The target is a DUF2793 domain-containing protein from Altericroceibacterium.

Target sequence: MARPPITNPAAYVSPMAVAFGDVDNKALTVTAETPLPVSIHAEAATTAALDGTLSEDGSSAAFSATSGRAVWLTLAGEWTGQAKLQRSTDGIIWRDITLAGEPWGQFSRNICEQIITESEGGAYYRLSAEVLSGTIAFRIAQ

Starting minibinder: RVSIEVYKLGEDEYKVVLEDKDGKKTEKIVKSHEKILSAAVKLLQENEVDGALGIIQSLEALLQAHFN

Co-folded model of the target and the binder:
Amino acid sequence: MARPPITNPAAYVSPMAVAFGDVDNKALTVTAETPLPVSIHAEAATTAALDGTLSEDGSSAAFSATSGRAVWLTLAGEWTGQAKLQRSTDGIIWRDITLAGEPWGQFSRNICEQIITESEGGAYYRLSAEVLSGTIAFRIAQ
Amino acid sequence: RVSIEVYKLGEDEYKVVLEDKDGKKTEKIVKSHEKILSAAVKLLQENEVDGALGIIQSLEALLQAHFN
Repeated sequence: MARPPITNPAAYVSPMAVAFGDVDNKALTVTAETPLPVSIHAEAATTAALDGTLSEDGSSAAFSATSGRAVWLTLAGEWTGQAKLQRSTDGIIWRDITLAGEPWGQFSRNICEQIITESEGGAYYRLSAEVLSGTIAFRIAQ
Repeated sequence: RVSIEVYKLGEDEYKVVLEDKDGKKTEKIVKSHEKILSAAVKLLQENEVDGALGIIQSLEALLQAHFN
């Protein structure tokens, strides 16, 4: 069993962790180091990107996701509120996304982030938003 | 630069610390190593950290190596 014994808190980009021992107060240090690797032979998305705007509470159309590819969400424009990515397997019942049991994929700011990798296939994603002011410009893509 | 650090405080007690790019630290304490990852997700989301998926995936791998 390997243990990463090293802390490097001064590094700007570092794949490091602090070894964890039973006799001391050690830390595991994790930093953002690289984007996730793309799938081998994944040349271009097979599903057209979904672009749109939301100027009031509501939801986007459904984006049909391909298995094995990351789902990217872009939020742009001048707006306030909350926007969240939701997942469905039938296009009818939509569920909030979680990661490690916690709410995930919910934002009150502009972003361009990889949210989740669709592993099952046959799934749809949409943006659901509460728009307090302004207009969200969004893009869902793979 | 953003980092997650995990400290063992006792037999079943861990402190998960997020340090943001300005050096500000926020933390959560959990009572099982099985809750370390969820605490990290909460910290990253509460502090609006970009690139959080990659951080969580790296942390999961390190936790798996450490506790298995």

All structures and effects described here come from computation, and none was measured in an experiment.

## Step 1: V49D + L53F

Binder V49, in the loop between the helices, only grazes target R109, while L53, in helix 2, rests against target W104 and Q114. Computed binding goes down sharply, and the starting design remains the reference. The variant has no reliable docked arrangement. A new charge in the loop or a rigid ring at position 53 could be responsible, but the two cannot be separated.

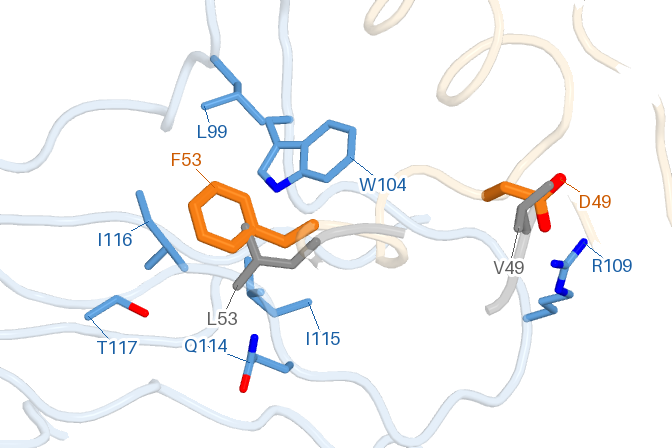
V49D + L53F beside target W104, R109 and Q114, with old side chains in gray, new ones in orange and target residues in blue. The close-ups each come from a single predicted structure, whose polar contacts are dashed; a bond that most other predictions lack is treated as absent in the text.

## Step 2: L53E

This mutation puts a carboxylate in place of the leucine that meets target W104 and Q114. It is strongly disfavored by the calculation and is dropped. The binder cannot be placed with confidence, probably because a charge gives up water at a largely nonpolar surface and gains too little in return.

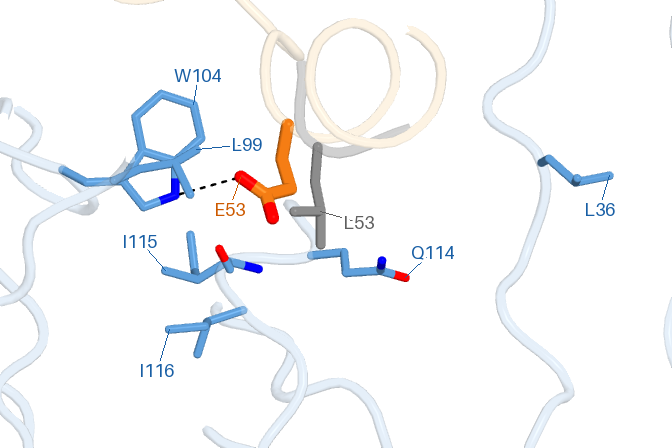
L53E with target L99, W104, Q114 and I116.

## Step 3: G54P

Binder G54, near the start of helix 2, has no lasting contact with the target. The predicted effect of proline is positive, and G54P enters the reference. P54 lies against target Q114. Binder D50 gains contact with target E113, and I56 takes over from L53 against target W104. Proline is often accommodated in the first turn of a helix, so it may stiffen this segment while adding contact surface.

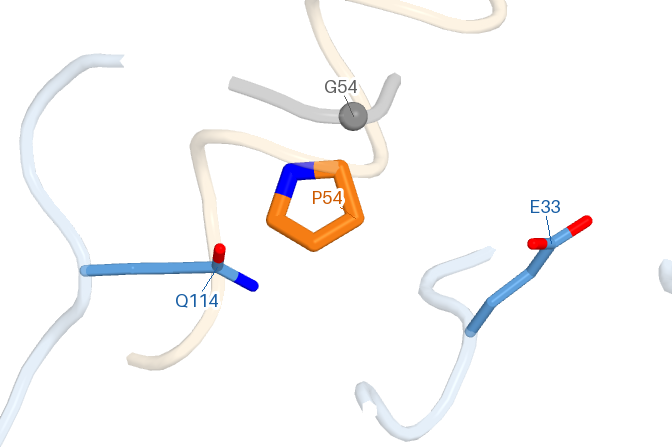
G54P with target E33 and Q114.

## Step 4: R1Q

The binder's N-terminal arginine just brushes target A11. Glutamine is predicted to be harmless, but brings no gain and is not kept. Q1 hydrogen-bonds to target S14, the binder shifts, and D50 loses its contact with target E113. An exposed hydrogen bond at a chain end probably offers little over bonding to water.

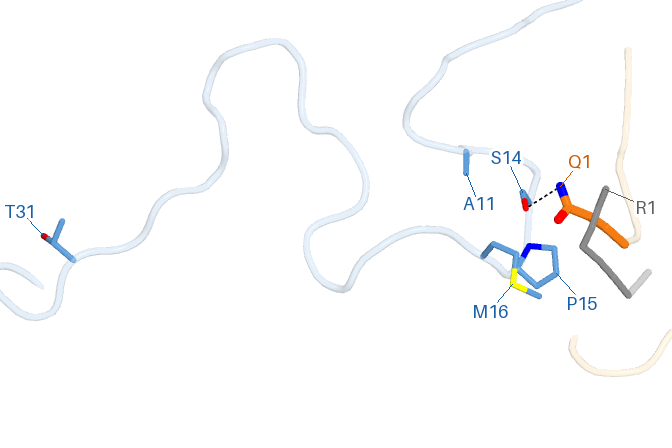
R1Q with target A11, S14 and T31.

## Step 5: D50T

Binder D50, in the loop before helix 2, forms a salt bridge with target R109 and also touches the like-charged E113. Computed binding falls steeply, so aspartate stays. No dependable complex emerges. Threonine removes the negative charge and adds a branch close to the backbone, either of which might unsettle the loop, so the salt bridge need not be the explanation.

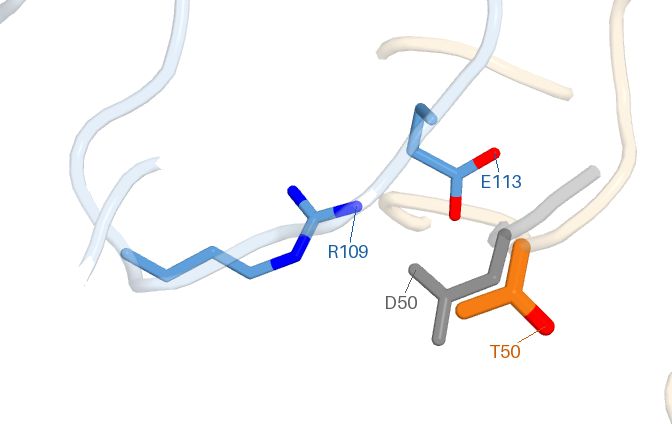
D50T, laid onto the reference pose, with target R109 and E113.

## Step 6: K8W + V41R

Binder K8, in strand 1, skims target G21, D22 and V23. V41, in helix 1, sits against target L99, E102 and W104. The pair is predicted to be very harmful and is discarded, with no convincing placement of the binder. A long, charged arginine seems a poor match for L99 and W104, although the bulky tryptophan may share the blame.

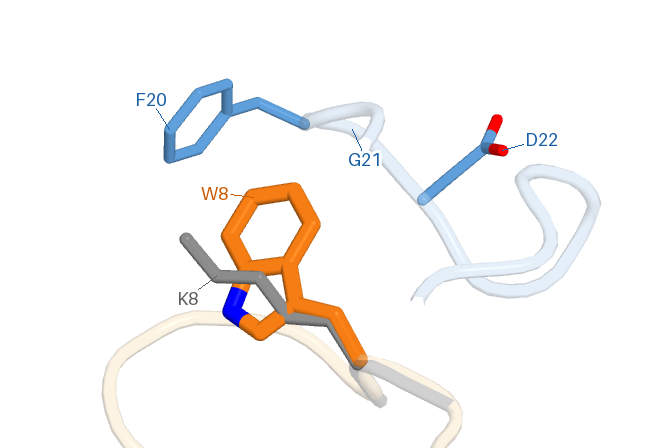
K8W, laid onto the reference pose, with target F20, G21 and D22.

## Step 7: E5L + L62Y

Binder E5, in strand 1, has no regular partner, and L62, in helix 2, is only just within reach of target V30. Computed binding is essentially unchanged, and the reference stands. L5 lightly touches target L28 and T29, while Y62 leans on target M16. These contacts may be too peripheral to matter, or the two effects may cancel.

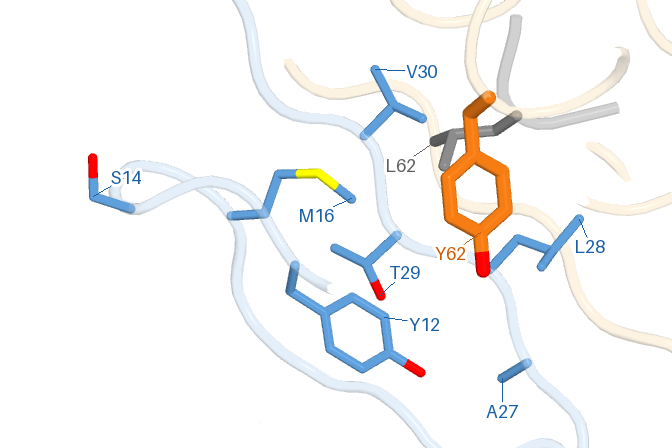
L62Y with target M16, L28 and V30.

## Step 8: I56N

Binder I56, in helix 2, nestles against target L99 and W104. The predicted effect is strongly negative, and isoleucine is retained. The model finds no trustworthy binding mode. Asparagine is similar in size but polar, and these two hydrophobic side chains probably leave its amide short of hydrogen-bond partners.

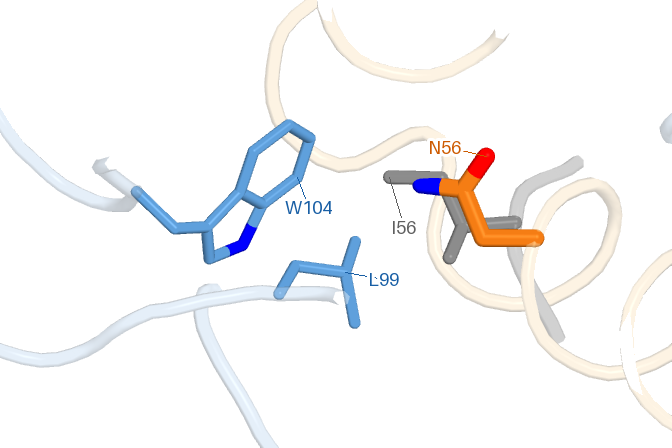
I56N with target L99 and W104.

## Step 9: L62T

The leucine that grazes target V30 is now replaced by a smaller, more polar residue. The calculation neither favors nor disfavors the mutation, which is set aside. In a shifted pose, T62 meets target L28 and binder D50 moves off target E113. Together with step 7, this suggests that position 62 demands no particular shape.

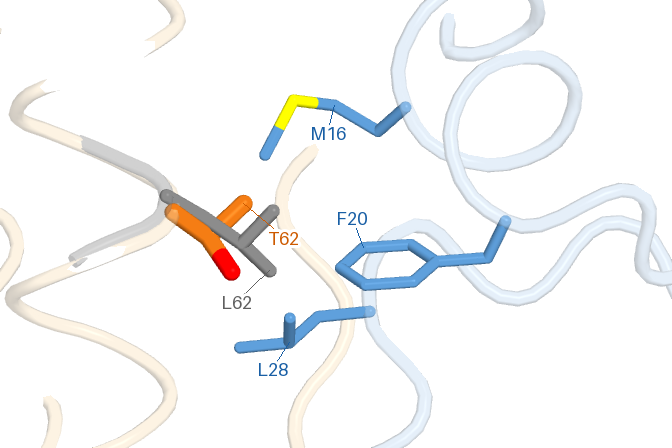
L62T with target M16, F20 and L28, the old binder laid onto the new pose.

## Step 10: K8R

Binder K8 makes only glancing contact with target G21 to V23. Computed binding holds level with arginine, and lysine remains in the reference. R8 sweeps a longer stretch of the target loop, G21 to K26, but just as lightly, and the contact between binder D50 and target E113 is lost. Extra reach apparently adds little without a firm interaction.

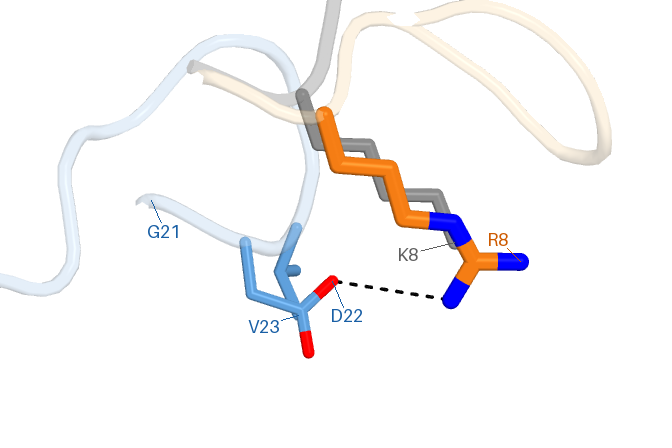
K8R with target G21, D22 and V23.

## Step 11: S3E

Binder S3, in strand 1, has no consistent contact with the target. The predicted effect of glutamate is neutral, so the reference is unchanged. E3 lies against target T31 as the binder shifts, and D50 again parts from target E113. The new carboxylate forms no salt bridge, which may be why the added contact yields no net gain.

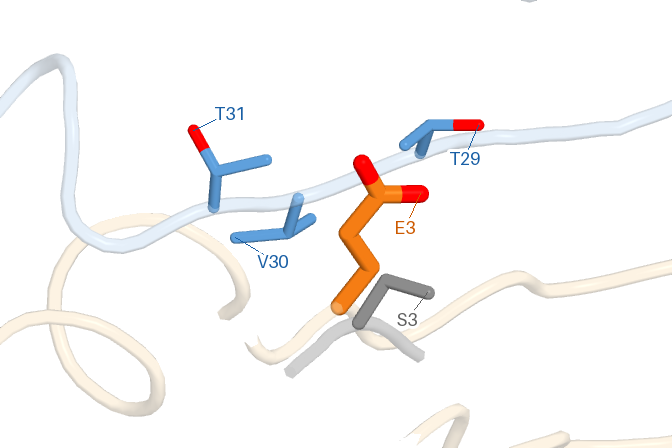
S3E with target T29, V30 and T31.

## Step 12: L53R

In the current reference, binder L53 contacts target Q114 and I116. Arginine is heavily disfavored by the calculation and is not adopted. The complex no longer takes a well-defined form. Since glutamate gives a similar result, this site appears to resist charge of either sign.

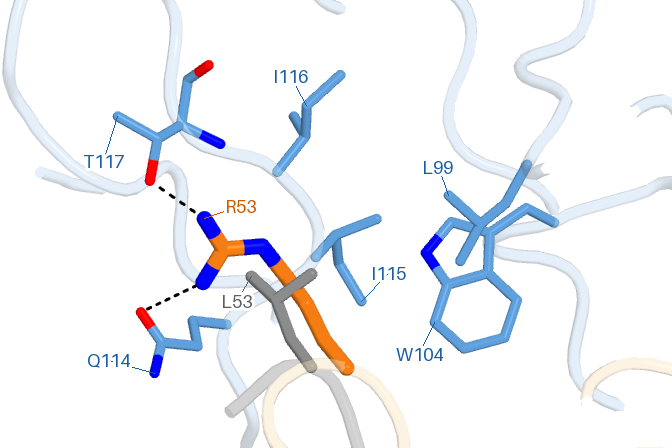
L53R with target L99, W104, Q114 and I116.

## Step 13: L53Y

The same leucine, lying against target Q114 and I116, becomes tyrosine. Computed binding goes up, and L53Y joins G54P in the reference. Y53 spreads across target L99, W104, Q114, I115 and I116, and hydrogen-bonds to the backbone of T117. The binder shifts, giving up the contacts of D50 with target E113 and A52 with target W104.

Tyrosine probably suits the site because its ring covers nonpolar surface while its hydroxyl finds a partner. Phenylalanine lacks that hydroxyl, but in step 1 it came with V49D and without P54, so the comparison does not isolate the hydrogen bond.

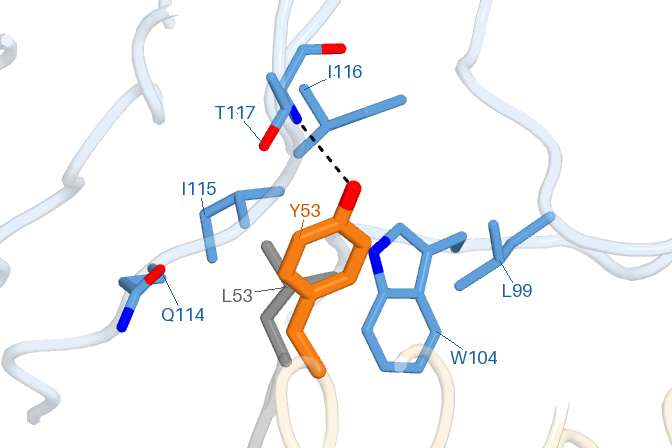
L53Y with target L99, W104 and Q114 to T117.

## Step 14: E48D

Binder E48, in the loop between the helices, touches target R109 and hydrogen-bonds to it through the backbone. Shortening the side chain is predicted to make no real difference, and glutamate stays. In a shifted pose, D48 still touches R109 but forms a salt bridge in place of the hydrogen bond. One polar interaction seems simply to substitute for another.

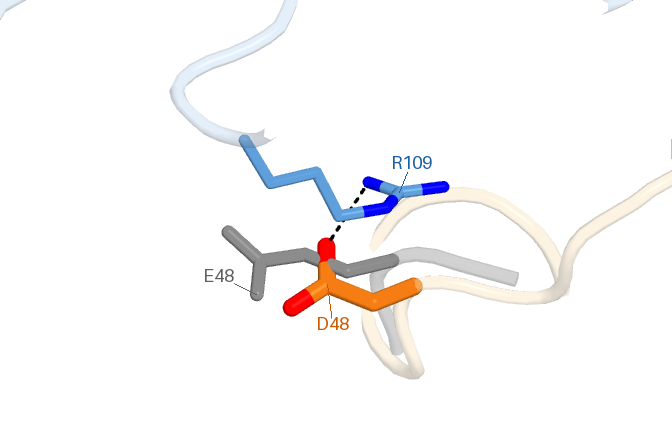
E48D with target R109.

## Step 15: K8R

In the reference that carries Y53, binder K8 has no persistent target contact. Arginine leaves computed binding about where it was and is not carried forward. The binder shifts and R8 settles against target F20. That contact brings no evident benefit, perhaps because it lies at the rim of the interface.

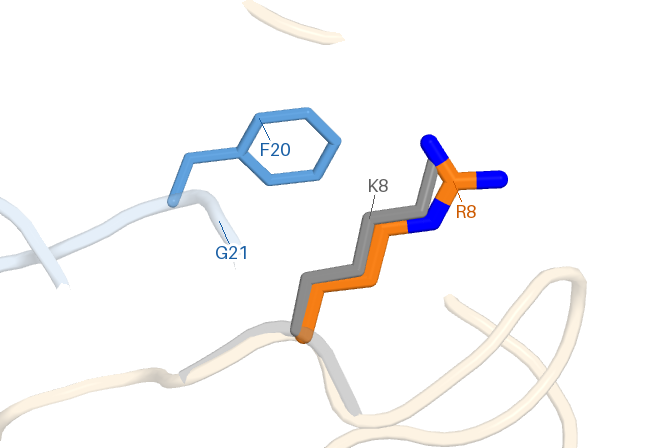
K8R with target F20 and G21, the old binder laid onto the new pose.

## Step 16: V41L + D50E

Binder V41 contacts target L99, E102 and W104, while D50 pairs with target R109 and sits near the like-charged E113. The combination is favored by the calculation, and both mutations pass into the reference. L41 rests on L99 and W104, and E50 only brushes E113, without the salt bridge.

As the pose shifts, binder A52 regains target W104 while Y53 and I56 leave it. Y53 adds another hydrogen bond to target T117, and binder E48 loses its backbone bond to target R109. Leucine may fit the hydrophobic patch better, and glutamate may ease the repulsion from E113, but neither can be credited alone. The salt bridge from position 50 is evidently dispensable in this setting.

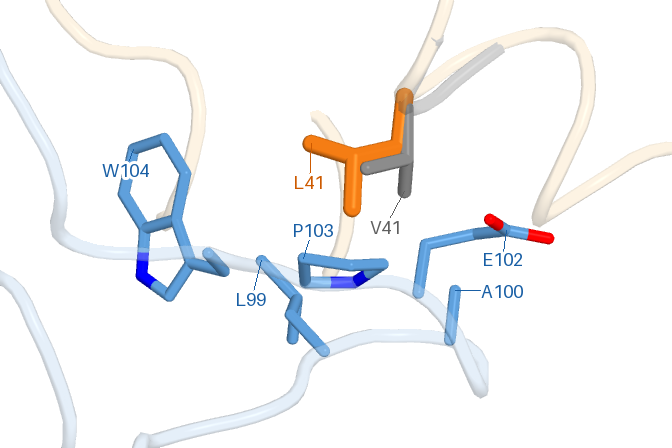
V41L with target L99, E102 and W104, the old binder laid onto the new pose.

## Step 17: R1Q

Binder R1 now lies along target T31. The predicted effect of glutamine is negligible, and the reference keeps arginine. The pose shifts and Q1 is left without a regular partner, which suggests that this terminal side chain contributes little.

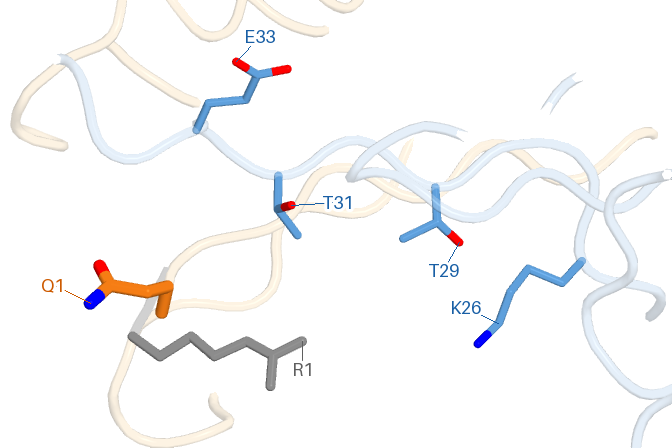
R1Q with target T29, T31 and E33.

## Step 18: Y7K

Binder Y7, in strand 1, lies against target R3. Lysine is predicted to be neither helpful nor harmful and is not retained. K7 and binder E5 both come to touch target A27, while binder Y53 loses one hydrogen bond to target T117. The small gains and losses may offset each other.

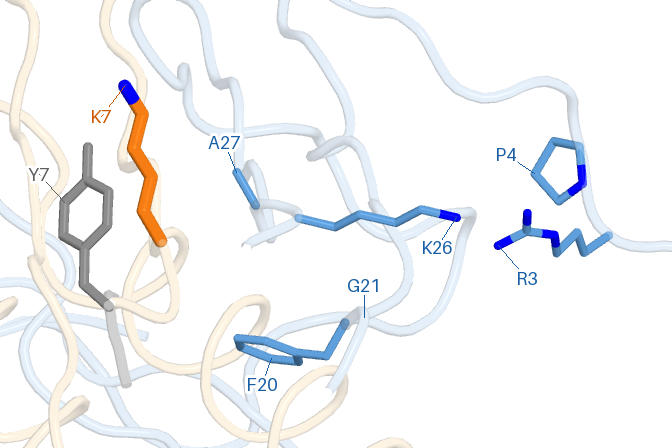
Y7K with target R3 and A27.

## The final design

The best design is the reference from step 16, carrying V41L + D50E + L53Y + G54P. Its computed binding is far better than that of the starting design, and its interface is modelled with confidence.

Final sequence: RVSIEVYKLGEDEYKVVLEDKDGKKTEKIVKSHEKILSAALKLLQENEVEGAYPIIQSLEALLQAHFN

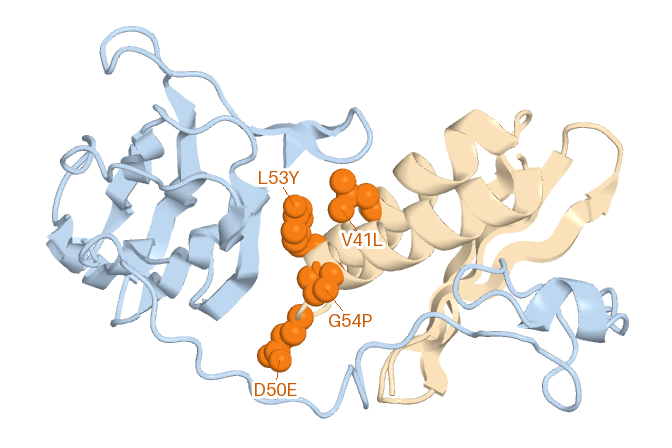
The whole final complex, with the target in pale blue, the binder in pale orange and the side chains that differ from the start as orange spheres.

## What the target wants

The predictions favor hydrophobic cover for target L99 and W104, supplied by binder L41, A52 and I56. Beside them, they favor tyrosine at position 53, lying along target Q114 to I116 and hydrogen-bonding to T117, and proline at 54. Polar contacts border this patch: binder K42 pairs with target E102, Q45 bonds to the backbone of target P103, and the G51 backbone bonds to target E113.

Binder V2 and I4 also make backbone hydrogen bonds with target A32 and V30, while V6 and H66 flank target F20. These residues, like the polar border, were not varied. The substitutions at binder positions 1, 3, 5, 7 and 62, and arginine at 8, change little in predicted binding.

The calculation disfavors charge at position 53, a polar amide at 56 and threonine at 50, where the better designs keep an acidic residue. V49D + L53F and K8W + V41R are also best avoided, although the responsible mutation in each pair is unknown.